User: The target is LSU ribosomal protein L18AE: MPHPTGPTDPNTEALIKAMKKKKEKFYLNLARHLAKSARSKVPVNVTKIGKFANNEPVAVPGKVLGSGEIKKPVVVYALSFSKSARRKITASGGKCLPLQDVDKKARIMI

The starting minibinder is: DYYSEEEKENFKMEILGIAREYARKGDVEGYRRKAREVVERIRSSGFRMPAAEIADIVKTNLEDAMEEVEEAQ

A model of the two together, with the target as the first chain:
Amino acid sequence: MPHPTGPTDPNTEALIKAMKKKKEKFYLNLARHLAKSARSKVPVNVTKIGKFANNEPVAVPGKVLGSGEIKKPVVVYALSFSKSARRKITASGGKCLPLQDVDKKARIMI
Amino acid sequence: DYYSEEEKENFKMEILGIAREYARKGDVEGYRRKAREVVERIRSSGFRMPAAEIADIVKTNLEDAMEEVEEAQ
């Protein structure tokens, strides 16, 4: 049974450290946002992704939730996806990918 | 419909907070009552989001919140 451990879970903290080691502005910026989002648990929902994606992959440094609509295919990298978010993104032809695999061409969305 | 993106996000976040609270309690009927109260309040203040969109937000936020509770256990 998983247990929360302190303000940031160990898997998220390891990801933050891995991103900081790349020493590139994109990954440092992503790690900064990830540290804030992991502690606050502020989500991005599929409506925002669908509305503001601009034909580029999207990187969400946090959790993606499923409220709202997404009507175009978007490749999304995120820390996690709810079942409803996964369903809606894939139904529109998009992809749900782990944040550790993010490409620096992705647009950071918070 | 006449509503800003900020008003829509505020509504989503308020409903999500309620959904998380009631999911932790396991009280779906209490959630429905509280969500209805919020919807009635914002409609009386002029918030004009389509009813189908409101219904999706209310339903999906509870589903997502219940999943969060399940994952924490």

What does the site look like?

Reply: It centres on a target loop running from Lys63 through Leu65, Gly66, Ser67 and Gly68. Pro43, Asn45, Thr47 and Lys51 form one flank, and Ser82, Lys83, Ser84 and Lys88 the other. The binder's first helix meets the former flank, while its acidic third helix lies along the loop and the latter. Every structure and binding outcome here comes from computation, not measurement.

User: With the starting binder as the template, what does K12V+T60D do?

Reply: It scores below the template. Binder Lys12, in the first helix, hydrogen-bonds to target Asn45, and Thr60, in the third, rests against target Gly66 and Ser67. Valine cannot make that bond, and aspartate puts charge at a packing position. Either could matter, as the variant has no reliable pose to inspect.

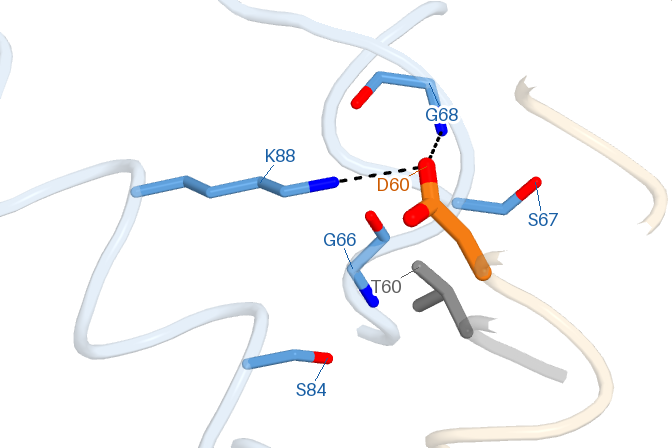
T60D near target Gly66 and Ser67, with the old side chain gray, the new one orange and target residues blue. The close-ups each come from a single predicted structure, whose polar contacts are dashed; the text counts only contacts that most of the models share.

User: What about K12R+D64H?

Reply: Predicted binding is greatly reduced. Binder Asp64, in the third helix, lies against target Leu65 and hydrogen-bonds to Ser82, Ser84 and the Gly66 backbone. The new contacts are uncertain, but arginine keeps the charge at 12, so losing this carboxylate seems the likelier cause.

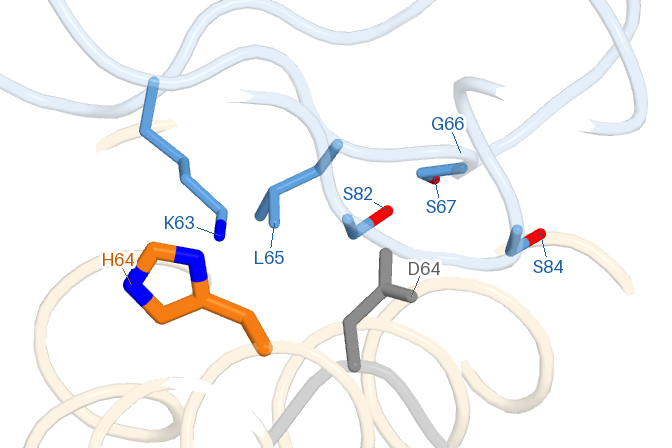
D64H beside target Leu65, Gly66, Ser82 and Ser84.

User: And R20E+D56G?

Reply: This design scores far below the template. Binder Arg20 only grazes target Lys41, whereas Asp56 forms a salt bridge with target Lys88 and a hydrogen bond to the Gly68 backbone. Glycine gives up those interactions and may loosen the third helix, though no dependable pose confirms this.

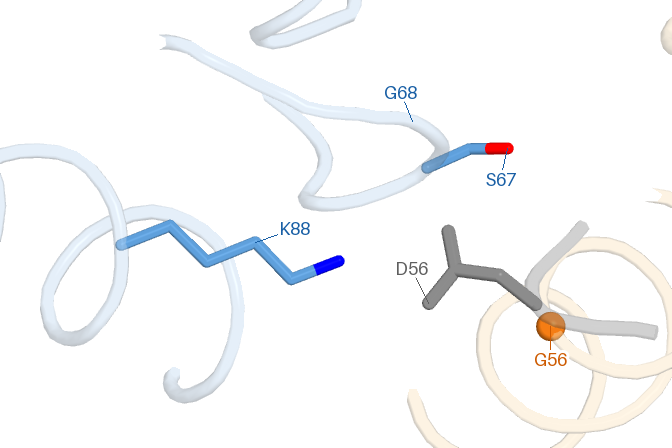
D56G with target Ser67, Gly68 and Lys88.

User: How does T60D+E71S fare?

Reply: It is predicted to be strongly deleterious. Besides changing the packing residue Thr60, it removes the charge that pairs binder Glu71 with target Lys63. The complex is not placed with confidence, so the share of each edit is unclear.

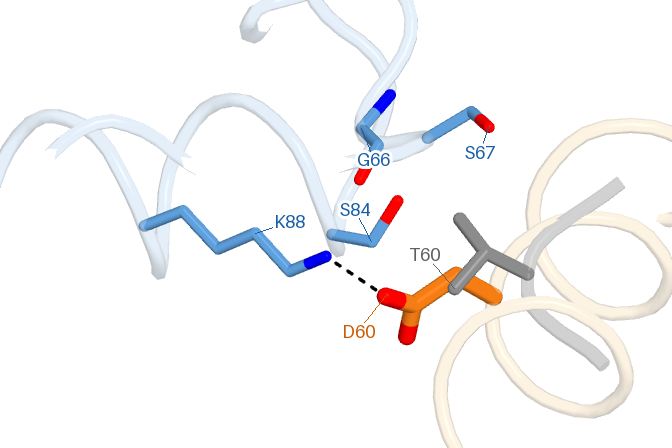
T60D among target Gly66, Ser67, Ser84 and Lys88.

User: What happens with E67S+A72M?

Reply: Predicted binding is sharply reduced. Binder Glu67, in the third helix, lies against target Ser82 and Lys83 and hydrogen-bonds to the Lys83 backbone, while binder Ala72 has no lasting contact. Serine is probably too short to do the same, although its position is unresolved.

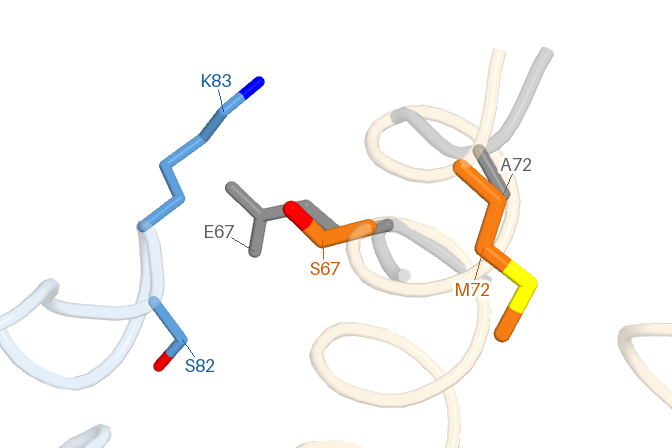
E67S+A72M with target Ser82 and Lys83.

User: And D56Q+A72M?

Reply: It scores below the template, without a trustworthy pose. Glutamine can still hydrogen-bond, but it lacks the charge that draws binder Asp56 to target Lys88, which may explain the drop. A cost from Met72 cannot be excluded.

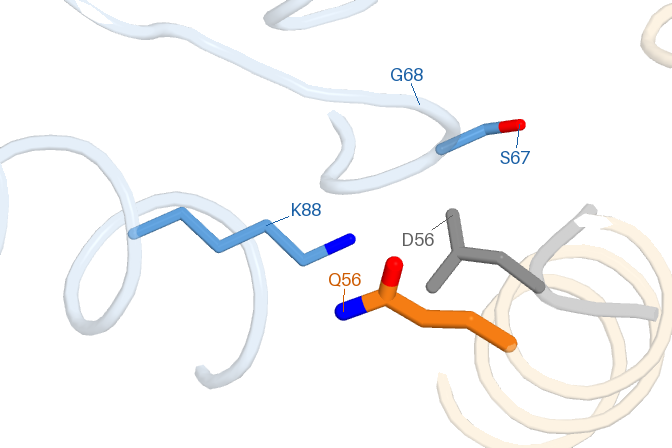
D56Q near target Ser67, Gly68 and Lys88.

User: What does T60S+Q73A give?

Reply: The pair is predicted to be deleterious. The binder's terminal Gln73 makes no persistent contact, so suspicion falls on position 60. Serine keeps threonine's hydroxyl but lacks its methyl group, perhaps thinning the packing against target Gly66 and Ser67. The new arrangement is uncertain.

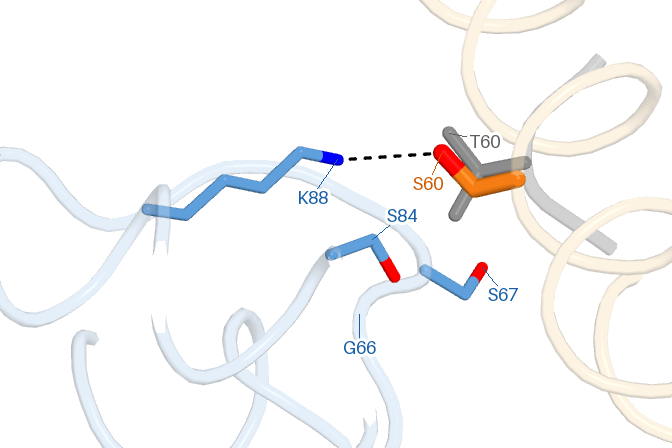
T60S beside target Gly66 and Ser67.

User: And E5D+T60S?

Reply: Predicted binding is reduced, again with no settled pose. Binder Glu5, in the first helix, forms a salt bridge with target Lys51, and aspartate keeps that charge with less reach. Both designs containing Ser60 fall back, which points toward that edit without isolating it.

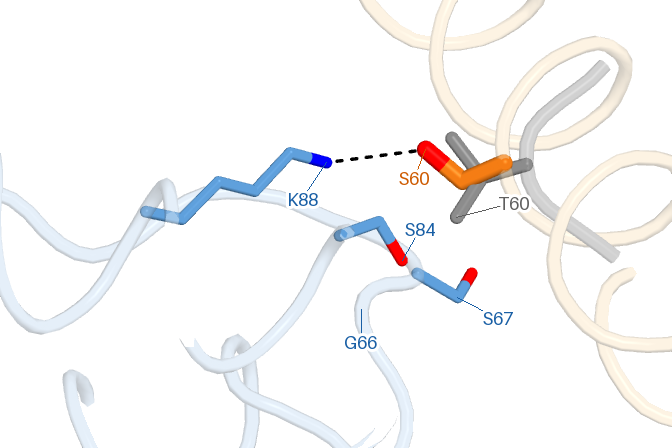
T60S with target Gly66, Ser67, Ser84 and Lys88.

User: What about D64N+E68Q?

Reply: It scores far below the template. Both edits turn acids into amides of similar size, and no reliable complex emerges. Binder Glu68 only brushes target Lys63 and Leu65, so the likelier reading is that the target's serine hydroxyls and Gly66 backbone favor a charged acceptor at binder position 64.

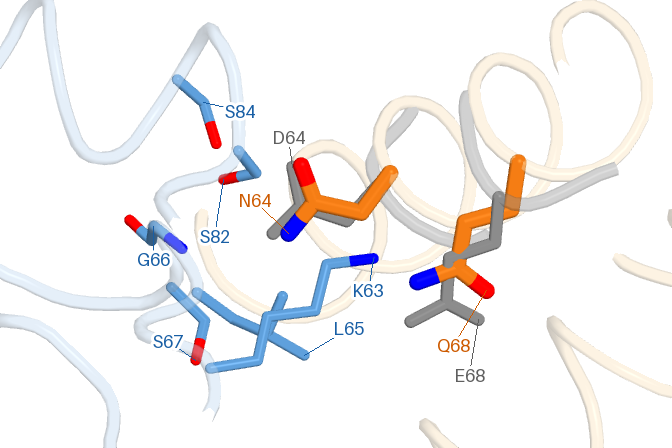
D64N+E68Q laid onto the template's pose, near target Lys63, Leu65, Ser82 and Ser84.

User: How does N61S+D64Y do?

Reply: It is predicted to be highly deleterious. Binder Asn61 scarcely reaches target Ser67. Tyrosine replaces the compact carboxylate at 64 with a large neutral ring that plausibly cannot fit the same polar niche, though the modelled pose is too doubtful to show it.

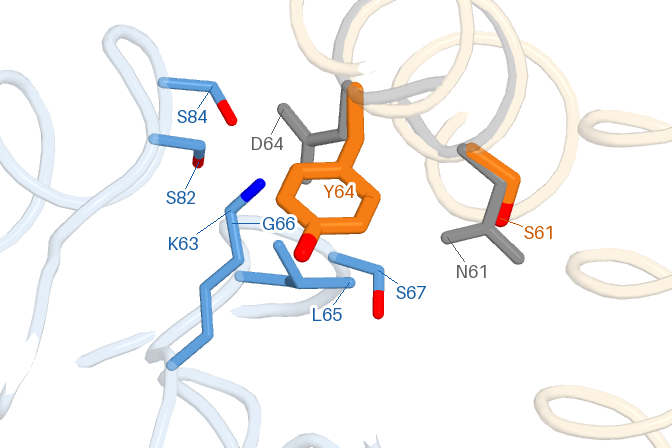
N61S+D64Y laid onto the template's pose, near target Gly66, Ser67, Ser82 and Ser84.

User: And T60L+Q73M?

Reply: Predicted binding is essentially unchanged, so the template stays. The binder adopts a different pose, with Leu60 against target Thr47 and Ser67 where threonine meets Gly66 and Ser67. Binder residue 73 stays out of contact. Leucine may supply nonpolar packing that serine and aspartate lack.

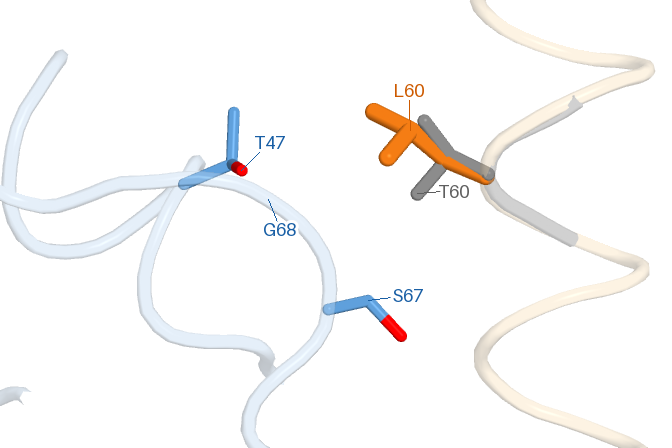
T60L with target Thr47, Ser67 and Gly68, the old binder laid onto the new pose.

User: What does D1N+I42A do?

Reply: It scores above the template and takes its place. Neither the binder's first residue nor position 42, in its second helix, holds a contact with the target before or after, so the contacts do not explain the gain.

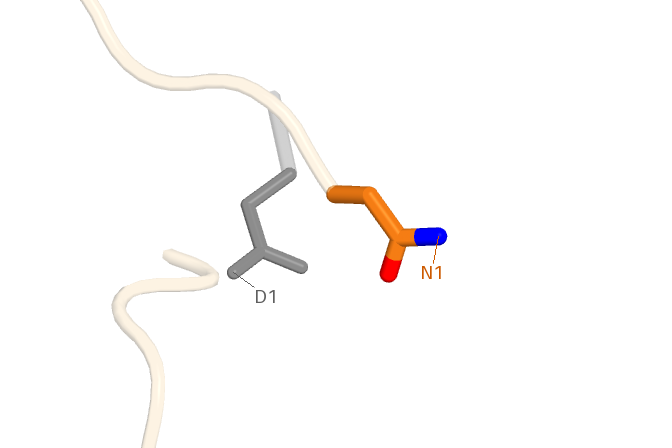
D1N, with the old binder laid onto the new pose and no target residue close enough to draw.

User: On that template, what about K12N+D64T?

Reply: Predicted binding is greatly reduced. In this template binder Lys12 hydrogen-bonds to target Thr47, and Asp64 keeps its bonds to target Gly66, Ser82 and Ser84. Asparagine shortens the former and threonine removes the latter's charge. The pose is unresolved, but the result matches every other design lacking Asp64.

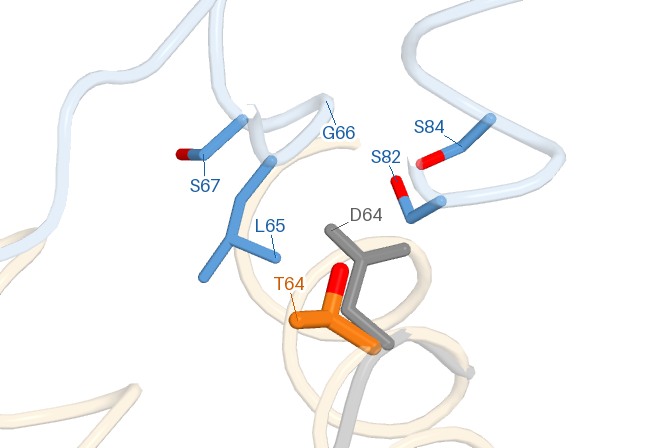
D64T laid onto the template's pose, beside target Gly66, Ser82 and Ser84.

User: And E9D+E67A?

Reply: This scores far below the template, with no convincing pose. Binder Glu9, in the first helix, only skims target Asn45. Alanine at 67 cannot hydrogen-bond to the target's Lys83 backbone and offers little packing surface, so it is the more probable cause.

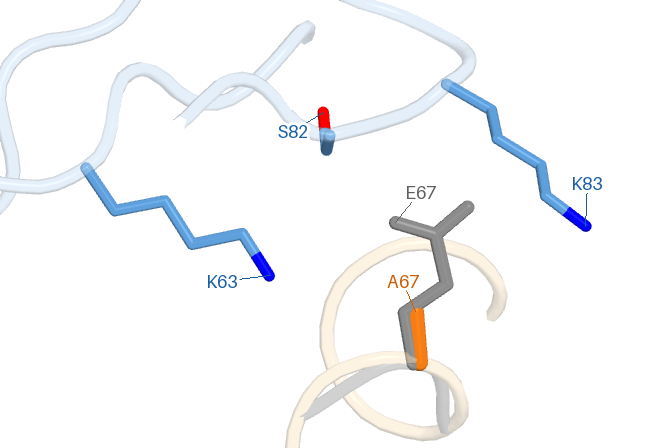
E67A laid onto the template's pose, with target Lys63, Ser82 and Lys83.

User: What comes of E9I+S45P?

Reply: It is predicted to be neutral and is not carried forward. Binder position 9 loses its faint touch on target Asn45, and position 45, in the second helix, is out of contact either way. Little at the interface appears to be at stake.

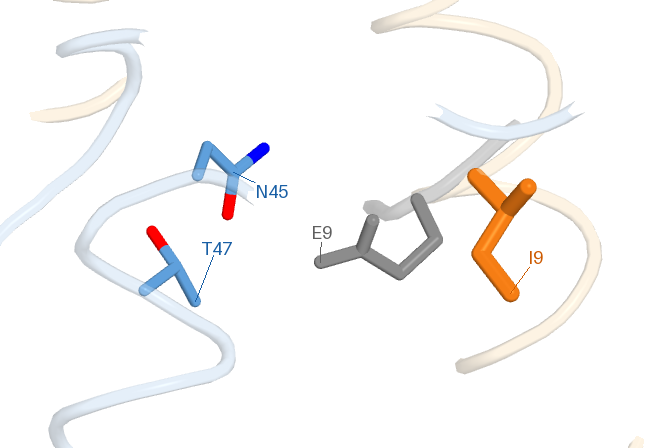
E9I near target Asn45 and Thr47.

User: How about K12I+E68M?

Reply: Predicted binding is greatly improved, and this becomes the template. Binder Ile12 trades lysine's hydrogen bond for packing against target Thr47 and Ser67. Binder Met68 settles against target Lys63 and Leu65, which glutamate hardly engages. Nonpolar side chains seem to cover these surfaces better, though neither edit can be credited alone. Elsewhere, binder Asn61 gains a hydrogen bond to target Ser67, while binder Glu5 loses its salt bridge to target Lys51 and binder Leu16 leaves target Pro43.

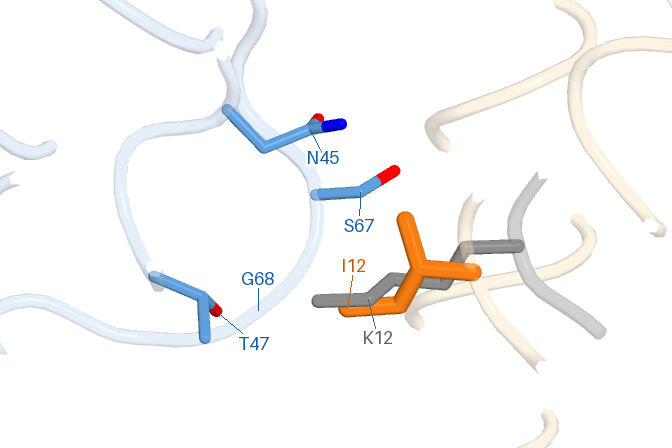
K12I among target Asn45, Thr47, Ser67 and Gly68.

User: What does I12A+M68L do from there?

Reply: It scores far below the template. Binder Ala12 loses the packing on target Thr47 and merely grazes Asn45 and Ser67. Binder Leu68 keeps target Lys63 but misses Leu65. The binder also loses Asn61's bond to target Ser67 and Asp64's packing on target Ser82. This suggests that reach and shape matter as well as nonpolar character.

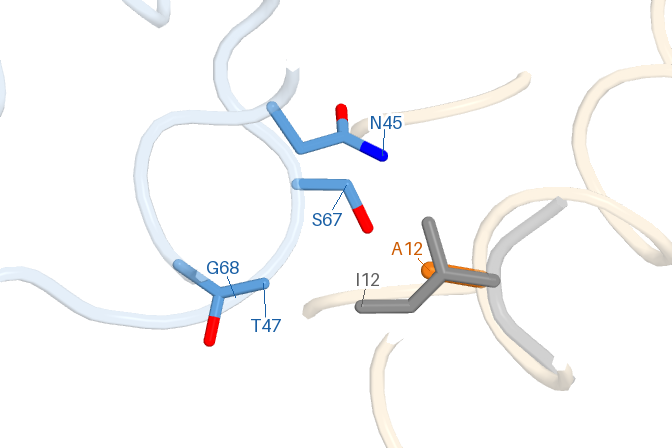
I12A among target Asn45, Thr47, Ser67 and Gly68.

User: And E5D+E9Q?

Reply: The pair is predicted to be beneficial, and both edits are kept. Binder Asp5 forms a salt bridge with target Lys51, which the template's Glu5 only leans on. Binder Gln9 hydrogen-bonds to target Asn45, where Glu9 has no stable contact, and Ile12 shifts from target Ser67 toward Asn45. Either polar contact could account for the gain. E5D also appears in the lower-scoring design with T60S, so that loss may reflect its partner or the different template.

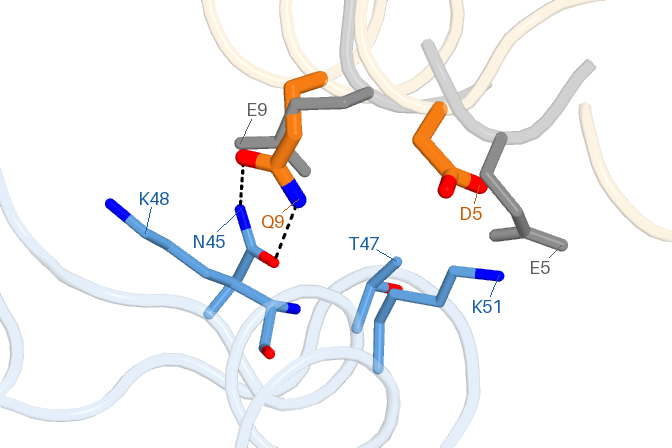
E5D+E9Q with target Asn45, Thr47, Lys48 and Lys51.

User: Which design is best overall?

Reply: The one carrying D1N+E5D+E9Q+K12I+I42A+E68M, which scores far above the start and has a confidently predicted interface: NYYSDEEKQNFIMEILGIAREYARKGDVEGYRRKAREVVERARSSGFRMPAAEIADIVKTNLEDAMEMVEEAQ

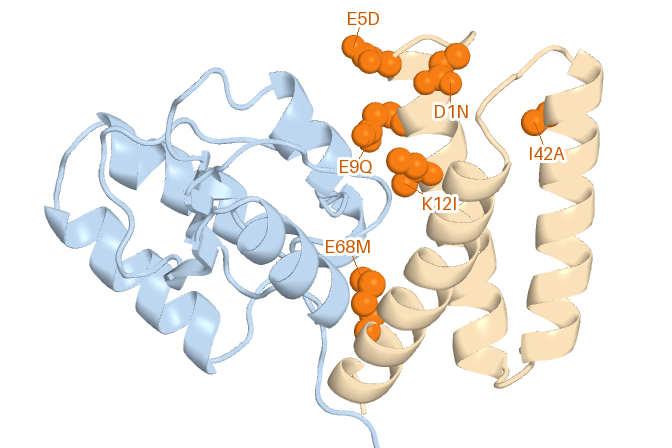
The whole final complex, with the target pale blue, the binder pale orange and side chains that differ from the start as orange spheres.

User: What does this target want from a binder?

Reply: Since the edits come in pairs, preferences at single positions are inferences. On the binder's third helix, the predictions favor Asp64 for target Gly66, Ser82 and Ser84, supported by Glu67 at the target's Lys83 backbone and by Asp56 and Glu71 opposite target Lys88 and Lys63. Among these acids, they favor a packing side chain such as threonine at 60, Asn61 bonding to target Ser67, and a long nonpolar methionine at 68 across target Lys63 and Leu65.

On the first helix, they favor isoleucine at 12 against target Asn45 and Thr47, an acid at 5 for target Lys51, and glutamine at 9 for target Asn45. In the final model, binder Lys8 also pairs with target Glu69 and binder Leu16 covers target Leu65, while binder Glu53 sits near the like-charged target Glu69, an untested possible liability.

The predictions argue against replacing Asp64, even with asparagine, removing the acids at 56 or 67, putting serine or aspartate at 60, or shortening the side chains at 12 and 68 together.